# Fitting an antibody to a helix-turn-helix regulator

A few stretches of helix and their neighbouring loops form a surface that mixes hydrophobic, polar and charged side chains. This patch, on a helix-turn-helix transcriptional regulator from Lachnospiraceae, is the site for an antibody Fv.

Target: MCKGVKNKIISELDVFRALVEARISQNLTQKELAARTGIDQADISKLENGTRNPSLNLLKRLADGMGMVLRIEFVPKRK

Starting Fv: VH: QVQLQESGPGLVKPSETLSLTCTVSGFSVSSADLHWVRQAPGKGLEWLGVIDKEGSTEYNTPFTSRLTISVDTSKNQFSLKLSSVTAADTAVYYCAREEPGAFDHWGQGTLVTVSS VL: EIVLTQSPDFQSVTPKEKVTITCRASQSIWTMLHWYQQKPDQSPKLLIKHAKKLESGIPSRFSGSGSGTDFTLTINSLEAEDAATYYCQQDDENPLTFGQGTKLEIK

The predicted pose of the binder on its target:
């Protein structure tokens, strides 16, 4: 009943796609998120384009700016 | 309005435990990430550790076995205990509030001297 | 651990001149760099957060710039009260670290 999440297996998403989806879900532009977090808009764009991995502190600051909580899971692989 | 103030003994003997309390006003200790930072006389600033809004702690690597940061929400205070001190622990100790990323408010600092 | 290296260590400056202090990070820290002023026997005071955002109540002669590894604090027209030690600080990775400090004196 509460498990209709088969199409959102985290193993296929990277952190960059999750960031874009989270920002859009909160109706924020990259510029608005930059203003809330103090992170340069250009750096937000680089993050969302996947050019390098963010640190945990950077992810926490982005989540705070979006009004969201960062939660990280390890999910077993399917056979 | 937002204020932090350190308190505790200014003199501690070697091998004993340094114990400090930071009393805050103008905000709840449970609403912000709270840090301890120290400065040896004539030296730079050294981060000691943090207690976050959820009560989780993280300590700077050299202090992981000796440092405890805790919070008392009923008194709106958080505290530092540093065990087995030596003369190298002589410093001014600051408590500070984090506005995400930066330390926007600091206590006035308290000098702790470790001496026989 | 991220090392922040400031330049210069010490500078003696004439009032009304422009002062530039640099901070270099050992790896990219995005814009997660903050600047503090500390006068003798006082606690640090936040000047600039997130590389370039001026803290409320800080005079507009102070400004910050940079991203990645190279950051600059600028005082456009130095005043006597600006004599102090200045520190940069990063919060990209724990442990949080500070630069070694830059001491400004008035000639």
């Amino acid at each position: 009943m509460c498990k209709g999440v088969k199409n959102k297996i985290i193993s296929e998403l990277d952190v960059f796609r999750a960031l874009v989806e989270a920002r859009i879900s909160q109706n924020l532009t990259q510029k608005e998120l930059a203003a809330r977090t103090g992170i340069d808009q250009a750096d937000i764009s680089k993050l969302e384009n996947g050019t390098r991995n963010p640190s945990l502190n950077l992810l926490k600051r982005l989540a705070d700016g979006m009004g969201m909580v960062l939660r990280i899971e390890f999910v077993p692989k399917r056979k | 309005q937002v204020q932090l103030q350190e308190s505790g003994p200014g003199l501690v003997k070697p091998s004993e435990t340094l114990s400090l309390t930071c009393t805050v006003s103008g905000f709840s200790v449970s609403s912000a990430d709270l840090h301890w930072v120290r400065q040896a006389p004539g030296k730079g600033l050294e981060w000691l550790g943090v207690i976050d809004k959820e009560g989780s702690t993280e300590y700077n690597t050299p202090f992981t076995s000796r440092l405890t940061i805790s919070v008392d929400t009923s008194k709106n205070q958080f505290s530092l205990k540093l065990s087995s001190v030596t003369a190298a622990d002589t410093a001014v100790y600051y408590c500070a509030r984090e506005e995400p990323g930066a330390f926007d408010h600091w206590g006035q600092g308290t000098l702790v001297t470790v001496s026989s | 651990e991220i090392v922040l290296t400031q330049s210069p260590d010490f500078q003696s400056v004439t009032p009304k001149e422009k002062v530039t202090i640099t901070c270099r990070a050992s790896q990219s820290i995005w814009t997660m760099l903050h600047w503090y002023q500390q006068k003798p026997d006082q606690s640090p005071k936040l000047l600039i957060k997130h590389a370039k955002k001026l803290e409320s109540g800080i005079p507009s002669r102070f400004s910050g710039s940079g991203s990645g590894t190279d950051f600059t604090l600028t005082i456009n027209s130095l005043e006597a009260e600006d004599a102090a030690t200045y520190y940069c600080q990063q919060d990209d990775e724990n442990p949080l670290t500070f630069g070694q400090g830059t001491k400004l004196e008035i000639k």

Every structure and binding outcome here is computed, not measured. Antibody residues are marked HC (heavy chain) or LC (light chain), and unmarked residues are the target's. Numbering is sequential along each chain.

## LC W30N and K53A

Pairing LC W30N in CDR-L1 with LC K53A in CDR-L2 reduces predicted binding. The substitutions remove a large aromatic ring and a positive charge, but neither this design nor its parent can be placed reliably on the target, so contacts cannot explain the loss. The starting sequence stays.

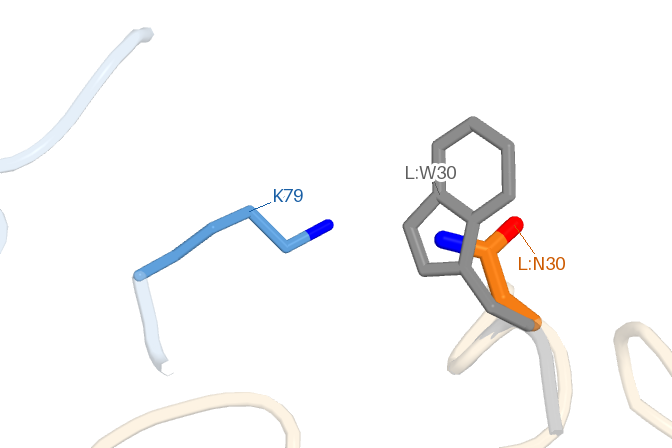
LC W30N near target Lys79, with the old binder laid onto the new pose, the old side chain in gray, the new in orange and the target in blue. Each close-up shows one of several predicted models, with close polar atoms joined by dashes; the description keeps to bonds found in a majority of the models.

## LC S28W and T31F

With LC S28W and T31F, both in CDR-L1, the modelled interaction gets much stronger. A defined pose emerges, in which LC Trp28 lies against Arg52 and LC Phe31 rests on Ile39, Asp43 and Leu58. Tryptophan suits arginine's flat charged group, and phenylalanine suits aliphatic side chains, so either could contribute. Both are carried forward.

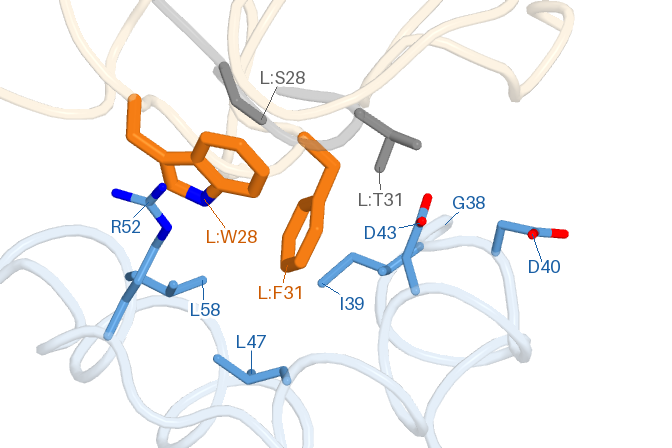
LC S28W and T31F with target Ile39, Asp43, Leu47, Arg52 and Leu58.

## LC F31Y and K52N

The design with LC F31Y and K52N is predicted to bind far more weakly than the best design so far, and is dropped. It has no reliable pose. Tyrosine adds a hydroxyl to a ring that sat against Ile39 and Leu58, while asparagine cannot reproduce the salt bridges from LC Lys52 in CDR-L2 to Asp40 and Asp43.

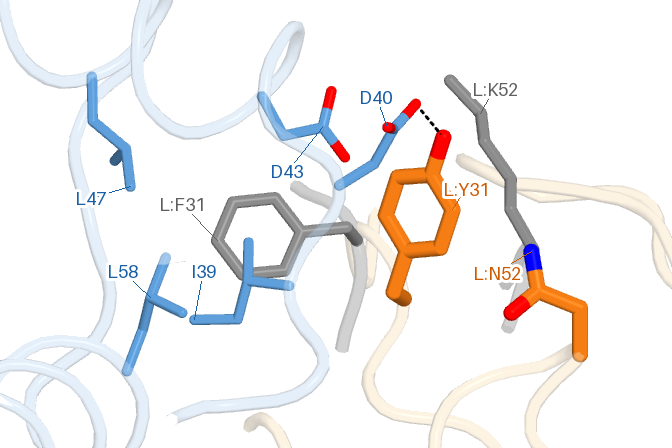
LC F31Y and K52N with target Ile39, Asp40, Asp43 and Leu58.

## LC F31Y and K49L

Combining LC F31Y with the framework substitution LC K49L greatly reduces predicted binding. The pose again becomes uncertain, and neither is kept. LC Lys49 only grazed Thr37 and Gly38, which casts suspicion on the tyrosine hydroxyl, although it is never tested alone.

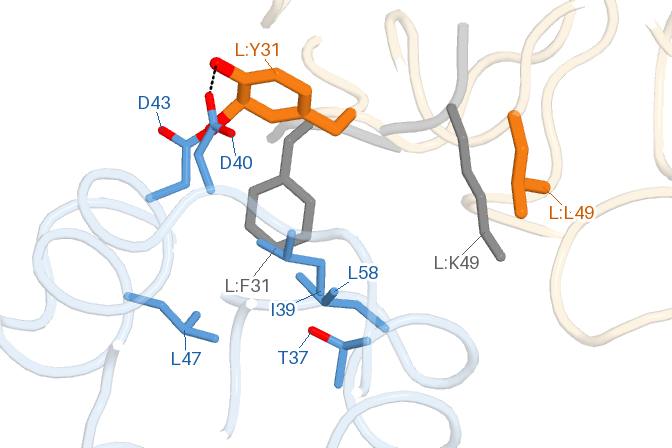
LC F31Y and K49L with target Thr37, Ile39, Asp43 and Leu58.

## LC M32D and D92N

LC M32D with D92N is far inferior by the score, and is discarded. Previously, LC Met32 in CDR-L1 lay against Asn57, Leu58 and Arg61, and LC Asp92 in CDR-L3 hydrogen-bonded to Ser55. A short, charged aspartate may be a poor replacement for methionine beside Leu58, but there is no dependable pose to check.

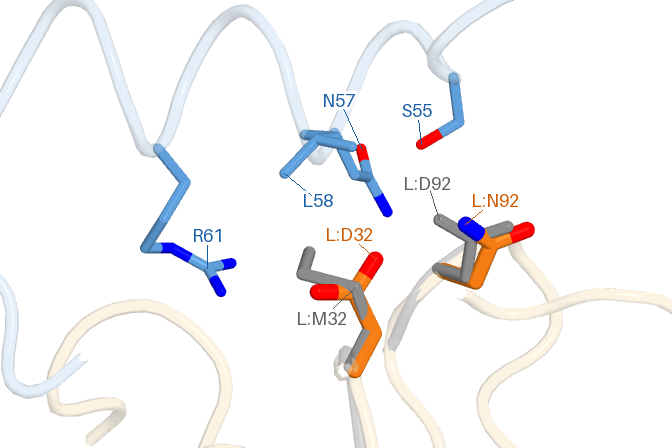
LC M32D and D92N laid onto the earlier design's pose, with target Ser55, Asn57, Leu58 and Arg61.

## LC W28S and F31D

After LC W28S and F31D, the modelled interaction gets much weaker. The antibody shifts, with LC Ser28 hydrogen-bonding to Arg52 and LC Asp31 pairing with Arg61. LC Asp92 also gains a salt bridge to Arg52, but HC Glu98 and HC Pro100 lose hold of Arg61. The new polar contacts apparently cannot replace the aromatic packing, and both rings stay.

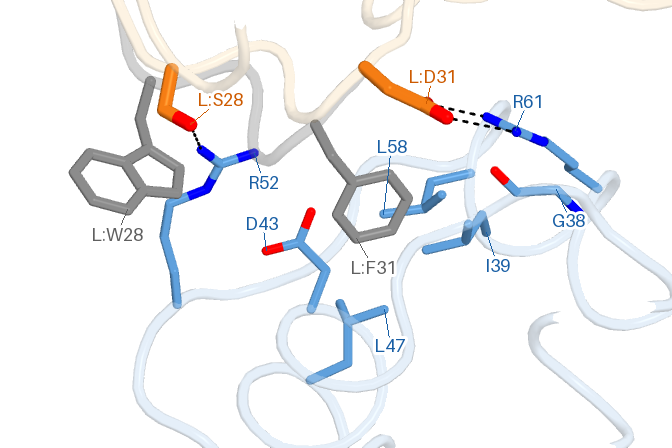
LC W28S and F31D with target Ile39, Asp43, Arg52, Leu58 and Arg61.

## LC W28Q and W30I

LC W28Q and W30I together sharply reduce predicted binding. LC Gln28 finds no lasting partner, and LC Ile30 touches Arg52 without reaching Leu47 and Leu58 as tryptophan did. LC His50 also loses hydrogen bonds to Arg61 and the Thr37 backbone. Spanning this patch may take broad rings, and neither substitution is retained.

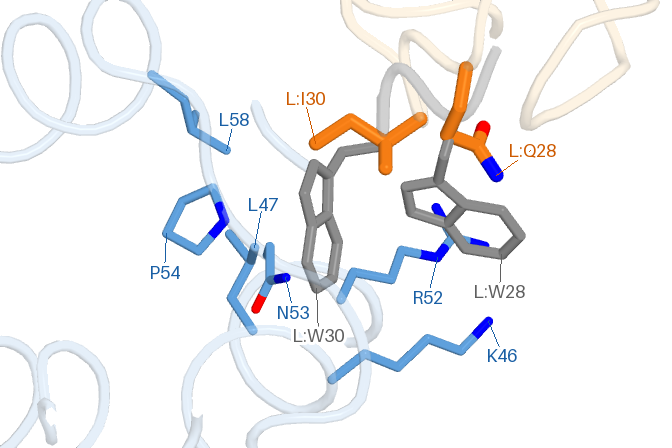
LC W28Q and W30I with target Leu47, Arg52 and Leu58.

## HC E98G and LC D92S

With HC E98G and LC D92S, the antibody is predicted to bind far more weakly, so both are set aside. LC Ser92 preserves the hydrogen bonds to Ser55, whereas glycine removes the CDR-H3 salt bridge to Arg61. That loss is the likelier cause, and a new bridge from HC Lys53 to Asp64 does not rescue the design.

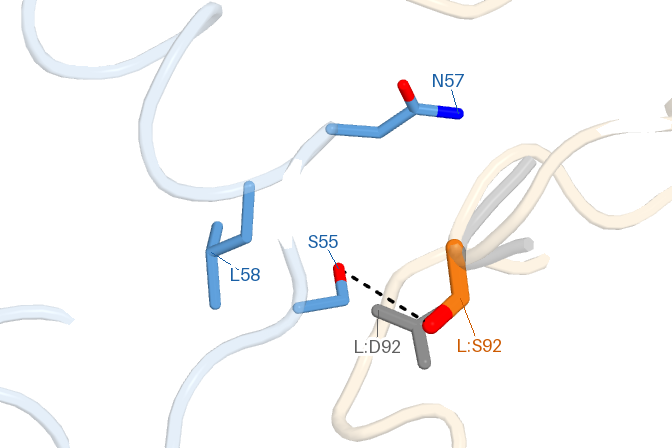
LC D92S with target Ser55, Asn57 and Leu58.

## LC K49R and N94H

The pair LC K49R and N94H is inferior by the score and goes no further. LC Arg49 remains peripheral, just skimming Gly38. In CDR-L3, LC His94 only brushes Asn57, where asparagine made a hydrogen bond. Losing that bond may explain the decline, even though LC Asp92 gains a backbone hydrogen bond to Asn57.

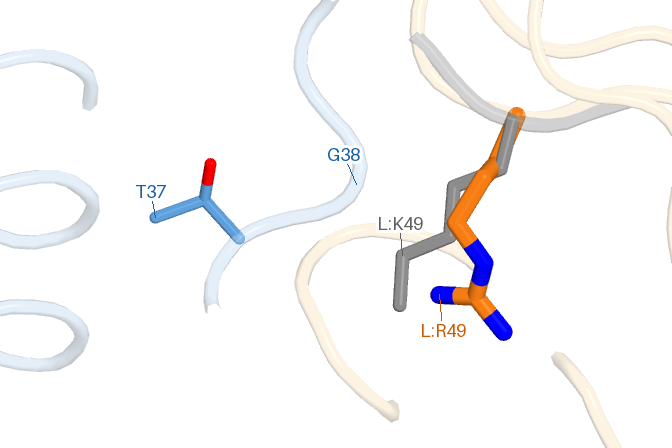
LC K49R with target Thr37 and Gly38.

## HC P100G and LC F31T

Introducing HC P100G and the reversion LC F31T weakens the modelled interaction. Each exchanges packing for a hydrogen bond, HC Gly100 in CDR-H3 to Arg61 and LC Thr31 to the Gly38 backbone. The HC Glu98 salt bridge also disappears. Poorer coverage of Ile39 and Leu58 plausibly contributes, and the best design so far stands.

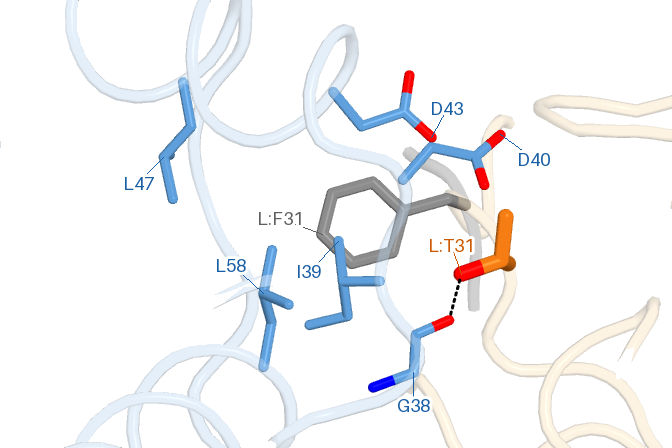
LC F31T with target Gly38, Ile39, Asp43 and Leu58.

## HC E98Q and LC D91Q

When HC E98Q joins LC D91Q, predicted binding is greatly reduced, and both are left behind. HC Glu98 in CDR-H3 and LC Asp91 in CDR-L3 each formed a salt bridge with Arg61, which neutral glutamine cannot do. Depriving the arginine of both acidic partners is a plausible cause, though the new pose is too uncertain to confirm it.

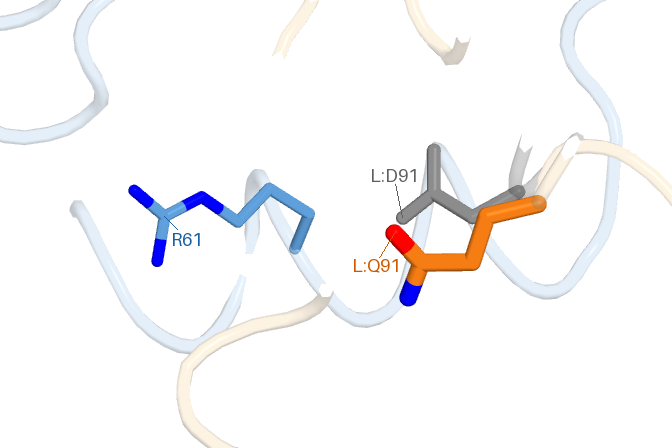
LC D91Q with target Arg61.

## LC W30F and H50W

With LC W30F and H50W, the antibody is predicted to bind more tightly. LC Phe30 keeps the contacts with Leu47, Arg52 and Leu58 and adds Pro54. In CDR-L2, LC Trp50 covers Gly38, Ile39 and Arg61, as histidine did, but lacks its hydrogen bonds in this model. HC Pro100 also comes away from Arg61. A better nonpolar fit may outweigh those losses, and both substitutions are kept.

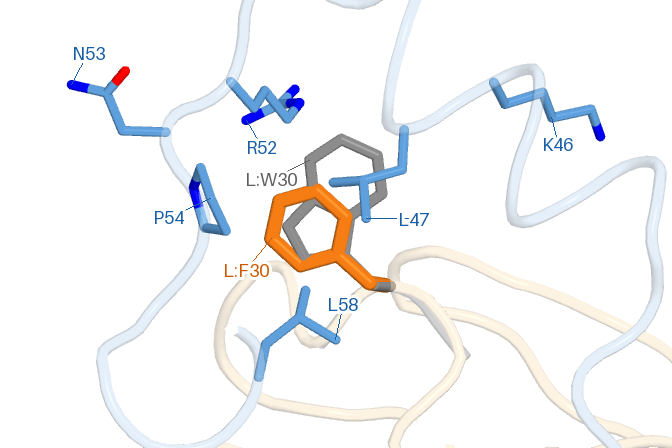
LC W30F with target Leu47, Arg52, Pro54 and Leu58.

## LC D91I and L96F

Two CDR-L3 substitutions, LC D91I and L96F, improve predicted binding and are carried forward. LC Ile91 gives up the salt bridge to Arg61 but keeps its backbone hydrogen bond to Asn57, and LC Asp92 gains one to the same residue. LC Phe96 only skims Asn57, as leucine did, and now brushes Arg61 too. These small changes do not fully explain the gain, but they suggest that Arg61 can manage with HC Glu98 as its only acidic partner.

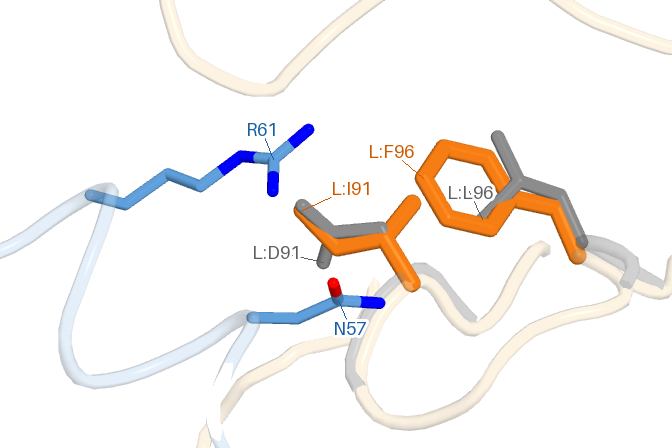
LC D91I and L96F with target Asn57 and Arg61.

## HC G101D and LC F30Y

HC G101D and LC F30Y leave predicted binding essentially unchanged. In CDR-H3, HC Asp101 makes a backbone hydrogen bond to Arg61, which glycine scarcely reached. LC Tyr30 still lies against Leu47, Arg52, Pro54 and Leu58, trading contact with Asn53 for a hydrogen bond to the Arg52 backbone. The new bonds may only repay the cost of taking polar groups out of water, and neither substitution is adopted.

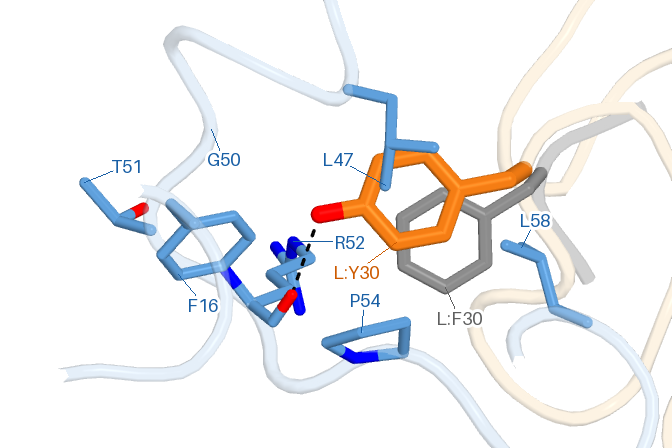
LC F30Y with target Leu47, Arg52, Pro54 and Leu58.

## LC K52N and N94D

With LC K52N and N94D, the modelled interaction gets much weaker, so the best design so far remains. No trustworthy pose emerges. The first substitution removes the charge that paired with Asp40 and Asp43, and the second puts an acid where asparagine hydrogen-bonded to Asn57. Both designs containing LC K52N fare badly, which points to the lysine's salt bridges without isolating them.

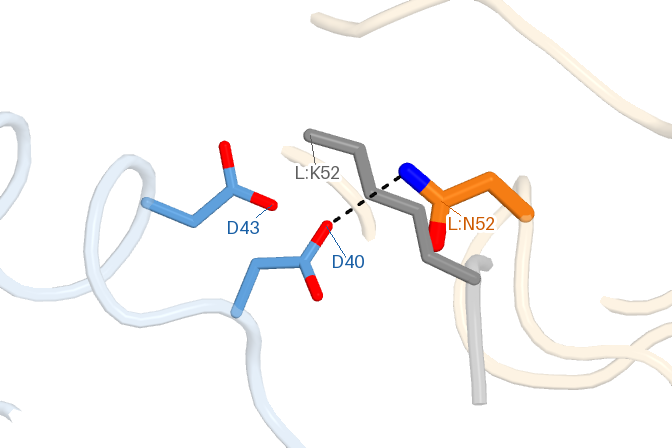
LC K52N with target Asp40 and Asp43.

## The final design

The best design overall carries LC S28W, W30F, T31F, H50W, D91I and L96F, with the heavy chain unchanged. It is predicted to bind far more tightly than the starting Fv, and its interface is modelled with confidence.

Final Fv: VH: QVQLQESGPGLVKPSETLSLTCTVSGFSVSSADLHWVRQAPGKGLEWLGVIDKEGSTEYNTPFTSRLTISVDTSKNQFSLKLSSVTAADTAVYYCAREEPGAFDHWGQGTLVTVSS VL: EIVLTQSPDFQSVTPKEKVTITCRASQWIFFMLHWYQQKPDQSPKLLIKWAKKLESGIPSRFSGSGSGTDFTLTINSLEAEDAATYYCQQIDENPFTFGQGTKLEIK

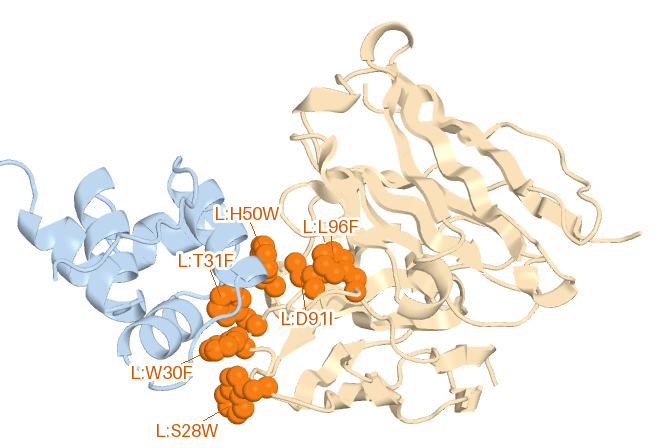
The whole final complex, with the target in pale blue, the binder in pale orange and the side chains that differ from the start as orange spheres.

## What this target wants from a binder

The predictions favor aromatic rings across the patch formed by Ile39, Leu47, Pro54 and Leu58. LC Phe30 and LC Phe31 cover it with help from LC Met32, while LC Trp28 lies against Arg52 and LC Trp50 reaches from Gly38 and Ile39 to Arg61. LC position 30 appears to accept several aromatic side chains. LC position 31 looks more selective, since designs replacing its phenylalanine with tyrosine, aspartate or threonine all fall behind, though each carries a second substitution.

Around those rings, the predictions favor complementary charges, with LC Lys52 facing Asp40 and Asp43 and HC Glu98 facing Arg61. LC positions 91, 92 and 94 supply hydrogen bonds to Ser55 and Asn57. LC position 91 does so through its backbone, leaving room for a hydrophobic side chain.

They disfavor trading the rings for small polar residues, neutralizing LC Lys52 or HC Glu98, and counting on an extra hydrogen bond to make up for lost packing.